Nanobody mutations against a DUF1667 protein

The target is the DUF1667 domain-containing protein from Adlercreutzia, possibly a single domain of it: MTADKTMRTVTCIQCPLGCMVSVGLADDGTVDSVEGAACARGRAFASEEAVRPVRVLTLTIPVQGSLVPLSVKTSKPVPKSCLQQVAGAVNELKVTLPIAAGDVLLANVCETGADIVATRSLG

The starting nanobody, numbered sequentially rather than by an antibody scheme: QVQLVESGGGSVQPGESLRLSCQASGRLSDLRSVAWYRQAPGKQRELVARIISSGGELYGDSAWGRFTISRDNTRNTVYLQMTSLNVEDTAVYYCNGITPATASGGEYENYWGRGTQVTVSS

Modelled complex:
């Protein structure tokens, strides 16, 4: 029996209802279950969205007047196809101190829905 | 729910200055940060400046050296002082506010204003 199952929640955009769909993934990454979809289009959309490759991006940003760079990450996984664009946006930032861990530096970076957040305090 | 209201937009000639204002419906101290973004037609929305509750500031490359973000807790308002404006600064400018999510410290809630138009033309 499978006990290790990755569950992902996808909000369906196929109609105004905006169903919250729960997609279960098997260990090999294939779709194992779909629950909460109100229609066939929502079921299909959620299944495809759940398997799209994503990852959390972690970077450092140089800070004027500091020998220690500021470490940052995406607040949630972003599509792997967006990683270069996200890194570009982050590398263009000009930052002054102080910064606290958890501070949001960029909101909705590159329209991914993810934010860029500081992972350490500096200042 | 936080509401953000932008004002101060308008039409100016190159080289002139403008100050944009963003007023929050709640206390500014309840926001982790407030930012200005802009979007020109056909382009993605981009960060102009952000001021963080800790005091740090962030600027996009195009704003660095020309624009200054500041906050006035007494007036519950964040300002963007823009100087040396050029035609490339023409855009809708949006205020963004960030709060912690009530359920988790790892989630944030983003709030956006409706925007104010800045037009730079000769």
């Amino acid at each position: 029996m499978t006990a290790d199952k990755t569950m992902r929640t996808v909000t369906c955009i196929q109609c105004p209802l905006g169903c919250m769909v729960s997609v279960g993934l098997a260990d090999d990454g294939t779709v194992d279950s779909v629950e909460g979809a109100a229609c066939a289009r929502g079921r299909a959309f959620a299944s495809e969205e759940a398997v799209r490759p994503v990852r959390v991006l972690t970077l450092t940003i140089p800070v004027q007047g500091s020998l220690v760079p500021l470490s940052v990450k995406t607040s949630k996984p972003v599509p792997k196809s967006c990683l270069q664009q996200v890194a570009g946006a982050v590398n263009e930032l000009k930052v002054t101190l102080p910064i606290a861990a958890g501070d949001v530096l960029l909101a909705n970076v590159c329209e991914t829905g993810a934010d860029i957040v500081a992972t350490r305090s500096l200042g | 729910q936080v509401q953000l209201v932008e004002s101060g937009g308008g039409s100016v000639q190159p080289g002139e200055s403008l100050r944009l204002s963003c007023q929050a419906s709640g206390r500014l101290s309840d926001l982790r940060s407030v930012a200005w973004y802009r979007q020109a037609p056909g382009k993605q929305r981009e960060l102009v400046a952000r001021i963080i509750s800790s005091g740090g500031e962030l600027y996009g490359d195009s704003a660095w050296g020309r624009f200054t973000i500041s906050r006035d807790n007494t007036r519950n308002t964040v300002y963007l002082q823009m100087t040396s404006l050029n035609v490339e600064d023409t855009a809708v400018y949006y205020c963004n506010g960030i709060t912690p999510a009530t359920a988790s410290g790892g989630e944030y809630e983003n709030y956006w204003g409706r925007g104010t138009q800045v037009t730079v033309s000769s």

All structures and binding changes here are computational predictions, unconfirmed by measurement.

1. Problem: In the nanobody's CDR2, G55 grazes target P98, and E57 hydrogen-bonds through its backbone to target T96. What does G55->I + E57->K do? Solution: The mutant is predicted to bind worse, so the starting design remains the current lead. No reliable binding pose emerges. Added bulk or the reversed charge could be responsible, but the two mutations cannot be separated.

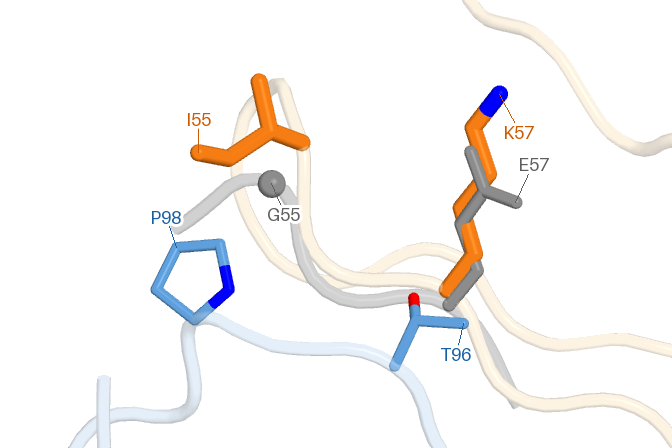
G55->I + E57->K overlaid on the earlier design's pose near T96 and P98, with old side chains gray, new ones orange and target residues blue. These views use one predicted model apiece and draw its polar contacts as dashes; some don't hold up in repeat predictions, and the text doesn't count them.

2. Problem: CDR2 residue L58 rests against target L93, V95 and L105. How does L58->K fare? Solution: Predicted affinity is much lower, and the mutation is dropped. The mutant's placement is uncertain, but burying a charge among three hydrophobic side chains is probably costly.

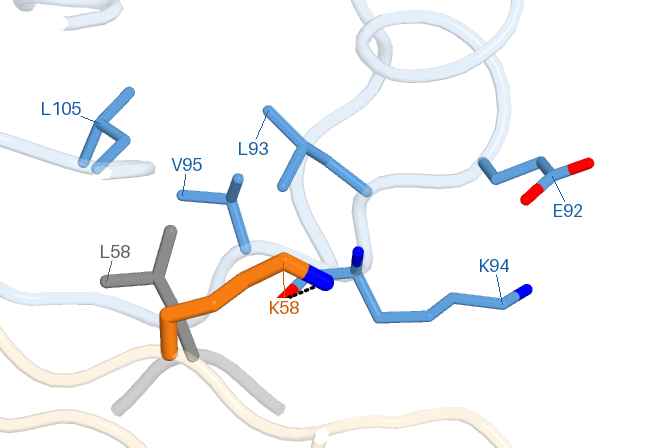
L58->K with target E92, L93, K94, V95 and L105.

3. Problem: R50, in CDR2, lies against target V104 and L105 and hydrogen-bonds to the L105 backbone. What follows from R50->I? Solution: This is predicted to weaken binding greatly, so R50 stays. No dependable pose is found. Isoleucine might suit the hydrophobic neighbors, but it lacks the reach and hydrogen-bond donors that this site appears to need.

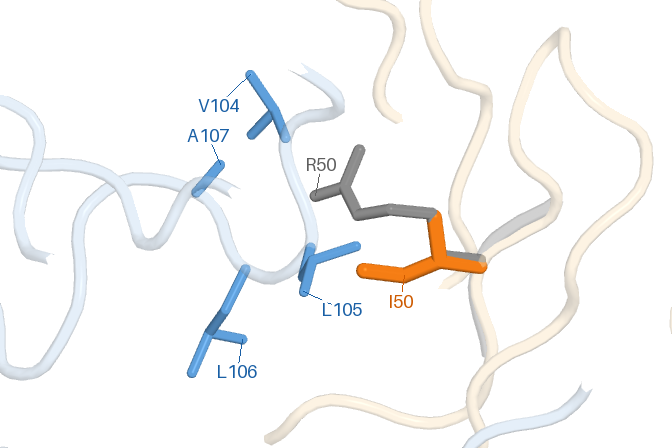
R50->I beside target V104, L105, L106 and A107.

4. Problem: CDR2 residue I52 touches target D103. What is the effect of I52->R? Solution: The mutant is predicted to bind worse and is set aside. It has no trustworthy pose, so a salt bridge to D103 cannot be assumed. Perhaps the largely hydrophobic surroundings of that aspartate accommodate a charged group poorly.

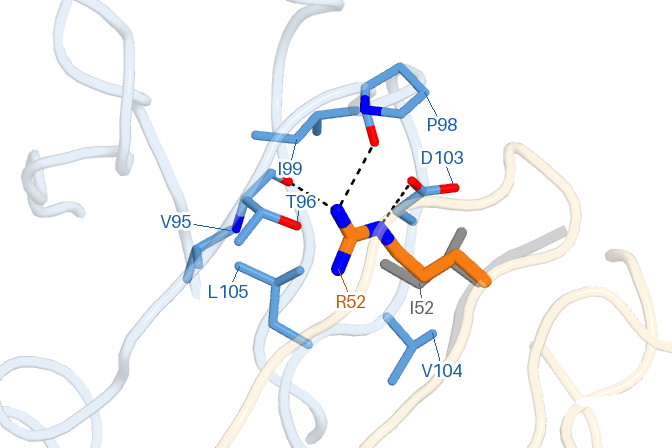
I52->R among target V95, T96, P98, I99, D103, V104 and L105.

5. Problem: G56, in CDR2, shares a backbone-to-backbone hydrogen bond with target P98. What happens with G56->I? Solution: Predicted affinity is far lower, and the current lead stands. The complex cannot be modelled with confidence. Glycine may allow a close approach or a backbone bend that isoleucine prevents.

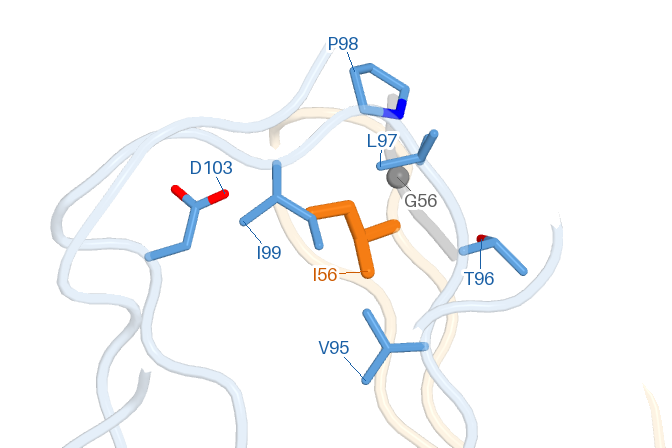
G56->I near target V95, T96, L97, P98, I99 and D103.

6. Problem: Nanobody L58 contacts the hydrophobic patch of target L93, V95 and L105. How does L58->I compare? Solution: The mutant is predicted to bind better and becomes the current lead. I58 touches the same three residues, while framework Y37 gains contact with target L106 and framework Q44 with target E111. Branching closer to the backbone may suit this patch and seat the whole nanobody more snugly.

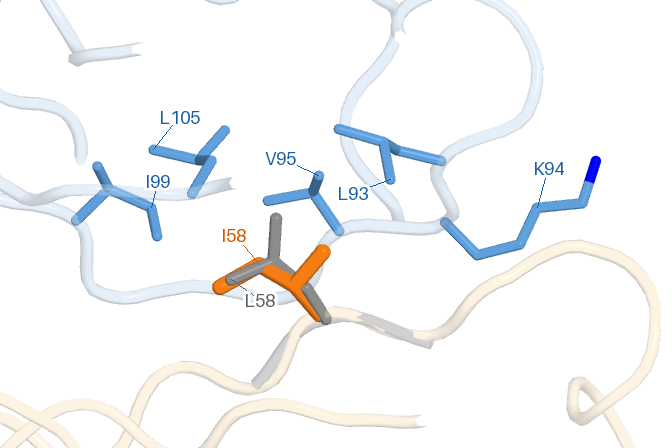
L58->I with target L93, K94, V95, I99 and L105.

7. Problem: In the current lead, nanobody G55 lightly brushes target L97 and P98. What does G55->S do? Solution: It is predicted to weaken binding sharply and is not kept. No reliable pose results. Such slight contacts explain little, so the loop may instead depend on a backbone conformation that glycine adopts most easily.

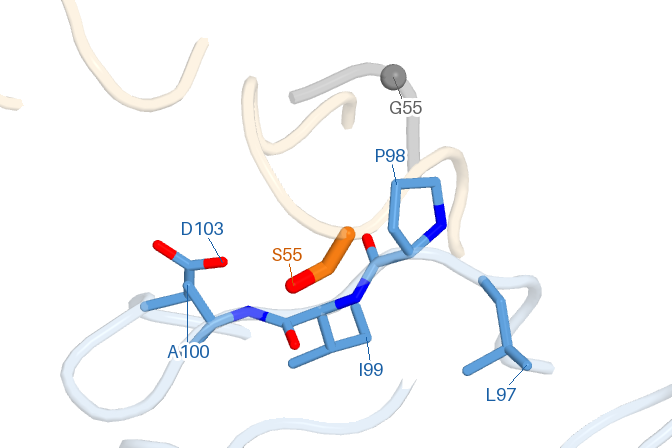
G55->S overlaid on the earlier design's pose, near target L97, P98, I99, A100 and D103.

8. Problem: Nanobody G56 pairs its backbone with that of target P98. How does G56->N fare? Solution: The mutant is predicted to bind much worse, leaving the current lead unchanged. Its pose is unresolved. Asparagine can often replace glycine in turns, so this result, alongside isoleucine's, suggests there is little room for a side chain.

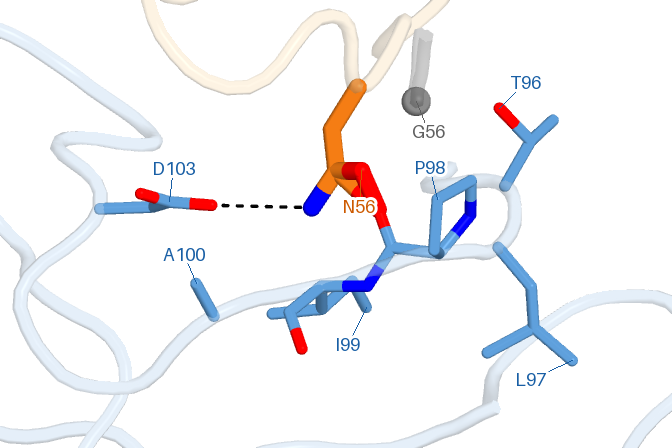
G56->N near target T96, L97, P98, I99, A100 and D103.

9. Problem: E107, in the nanobody's CDR3, makes only glancing contact with target S75. What follows from E107->R? Solution: Predicted affinity is about the same, and E107 is retained. The arginine forms no persistent contact with the target. This position probably lies too far out on the rim for its charge to matter much.

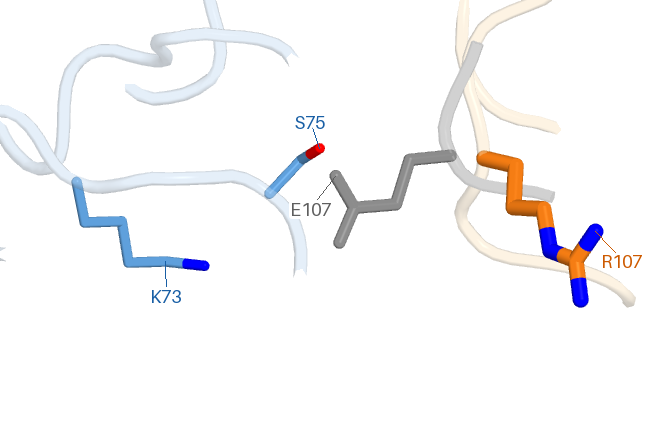
E107->R with target K73 and S75.

10. Problem: Nanobody I52 sits against target D103. What is the effect of I52->V? Solution: The mutation is predicted to strengthen binding and joins I58 in the current lead. V52 still touches D103, and nearby CDR2 residue S54 now also rests against target P98. Removing a methyl group may let the loop settle a little differently against the target.

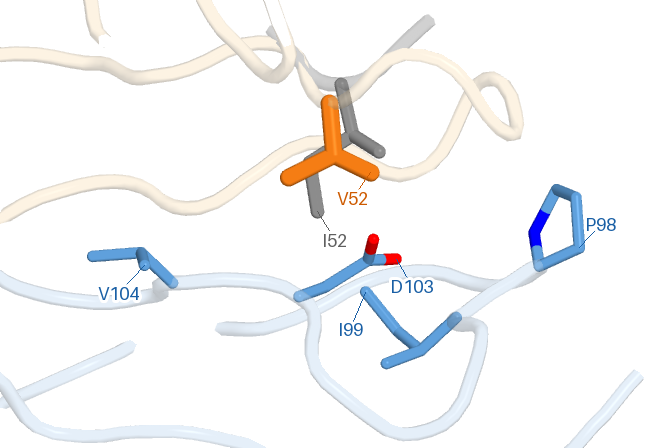
I52->V beside target P98, I99, D103 and V104.

11. Problem: Nanobody I58 covers target L93, V95 and L105. What happens with I58->M? Solution: Predicted affinity is much lower, so I58 stays. M58 reaches V95 and L105 but misses L93. Nanobody Y37 also loses its contact with target L106, and nanobody S54 no longer nestles against target P98. Hydrophobicity alone seems insufficient, as flexible, unbranched methionine apparently fits the patch less well.

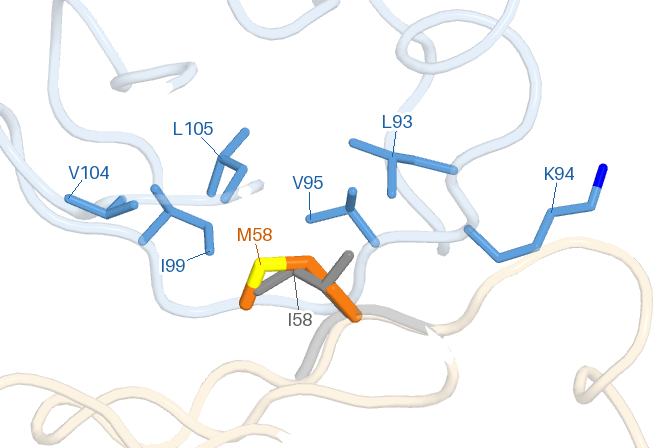
I58->M with target L93, K94, V95, I99, V104 and L105.

12. Problem: Nanobody R50 contacts target V104 and L105 and hydrogen-bonds to the latter's backbone. How does R50->Y fare? Solution: The mutant is predicted to bind far worse and is discarded. No convincing pose is obtained. Tyrosine can donate a hydrogen bond, but its rigid ring probably cannot reach the target backbone as the long, flexible arginine does.

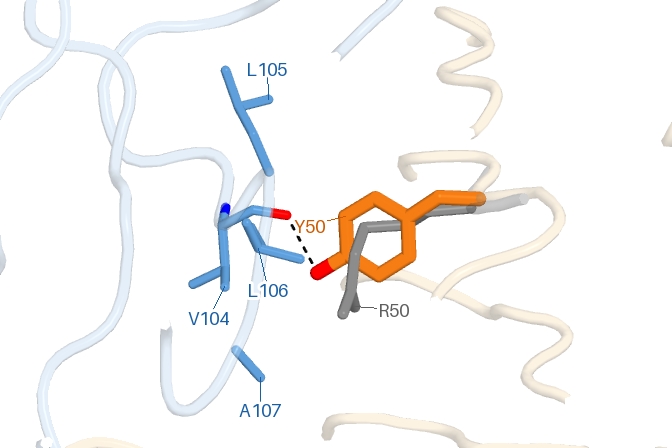
R50->Y beside target V104, L105, L106 and A107.

13. Problem: Nanobody I58 touches target L93, V95 and L105. With V52 now present, what does the reversion I58->L do? Solution: It is predicted to weaken binding greatly, and the current lead holds. L58 keeps V95 and L105 but loses L93. Contacts between nanobody Y37 and target L106, and between nanobody R50 and target V104, also disappear. As in mutant 6, the shape of this side chain appears to influence seating across the interface.

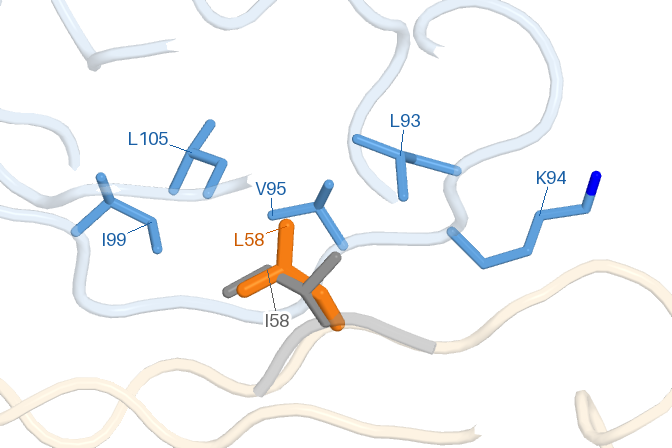
I58->L with target L93, K94, V95, I99 and L105.

14. Problem: Nanobody G56 still hydrogen-bonds to the backbone of target P98. How does G56->N fare in the presence of V52? Solution: Predicted affinity is again far lower, so glycine remains. The pose is once more uncertain. Trimming position 52 apparently does nothing to make room at 56.

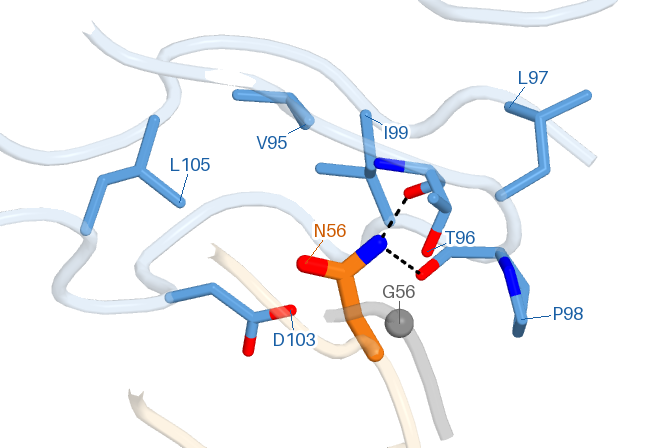
G56->N among target V95, T96, L97, P98, I99, D103 and L105.

15. Problem: Nanobody S54 touches target P98, and both S54 and G56 hydrogen-bond to that proline's backbone. What follows from S54->W + G56->V? Solution: The mutant is predicted to bind much worse, and neither mutation is kept. It cannot be placed reliably on the target. Given the other substitutions at 56, valine could account for the loss by itself, leaving the effect of tryptophan unknown.

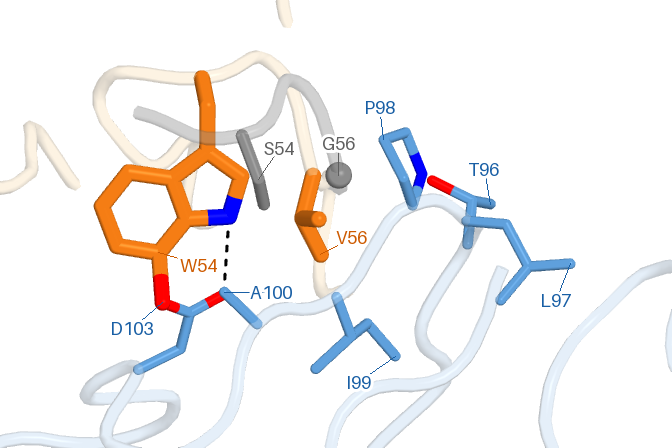
S54->W + G56->V near target T96, L97, P98, I99, A100 and D103.

16. Problem: Nanobody V52 contacts target D103, while Y108, in CDR3, lies against target V104 and hydrogen-bonds to the backbone of target G102. What does V52->Y + Y108->Q do? Solution: The mutant is predicted to bind better and becomes the current lead. Y52 touches target I99 as well as D103 and hydrogen-bonds to the V104 backbone, whereas Q108 only skims G102 and V104. Nanobody Y37 loses contact with target L106, R50 stops resting against V104, and S54 loses its hydrogen bond to target P98. The new interactions of Y52 may outweigh these losses, but neither mutation is tested alone.

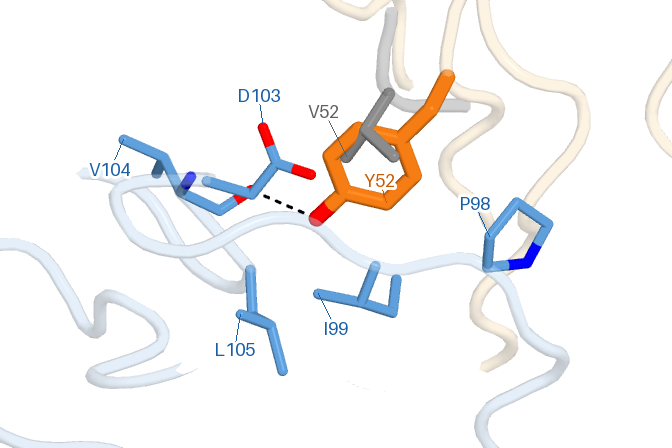
V52->Y with target P98, I99, D103, V104 and L105.

Mutant 16 is the best design overall. It carries I52->Y + L58->I + Y108->Q relative to the start, has a confidently modelled interface, and is predicted to bind far better than the starting nanobody.

Its sequence is: QVQLVESGGGSVQPGESLRLSCQASGRLSDLRSVAWYRQAPGKQRELVARIYSSGGEIYGDSAWGRFTISRDNTRNTVYLQMTSLNVEDTAVYYCNGITPATASGGEQENYWGRGTQVTVSS

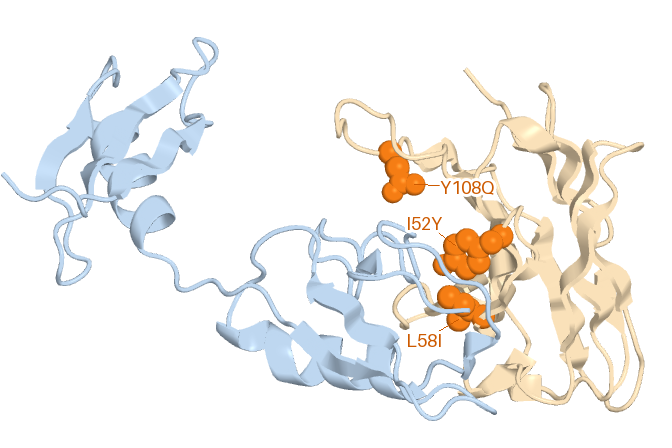
The final complex, with the target pale blue, the nanobody pale orange and side chains that differ from the start as orange spheres.

For this target, the predictions favor a CDR2 that follows the K94 to T96 strand, with nanobody Y59 and E57 making backbone hydrogen bonds, and that covers the adjacent hydrophobic surface. Nanobody position 58 does best with isoleucine against target L93, V95 and L105. Position 50 favors arginine, which in the final model hydrogen-bonds to the backbone of target V104 and L105. Position 52 favors an uncharged side chain near target D103: valine, or tyrosine as tested together with Q108.

Around this core, the final model has salt bridges from nanobody R32 to target D103 and from nanobody D61 to target K94. Framework Y37 and Q44 hydrogen-bond to target A107 and Q85, respectively, while nanobody L47, W64 and I98 lie against target L106, K94 and V104. None of these nanobody residues is mutated here, so their importance is only inferred.

The predictions argue against replacing nanobody G55 or G56, exchanging R50 for isoleucine or tyrosine, placing a positive charge at 52 or 58, or using leucine or methionine instead of I58. Reversing the charge at nanobody position 107 offers no predicted benefit.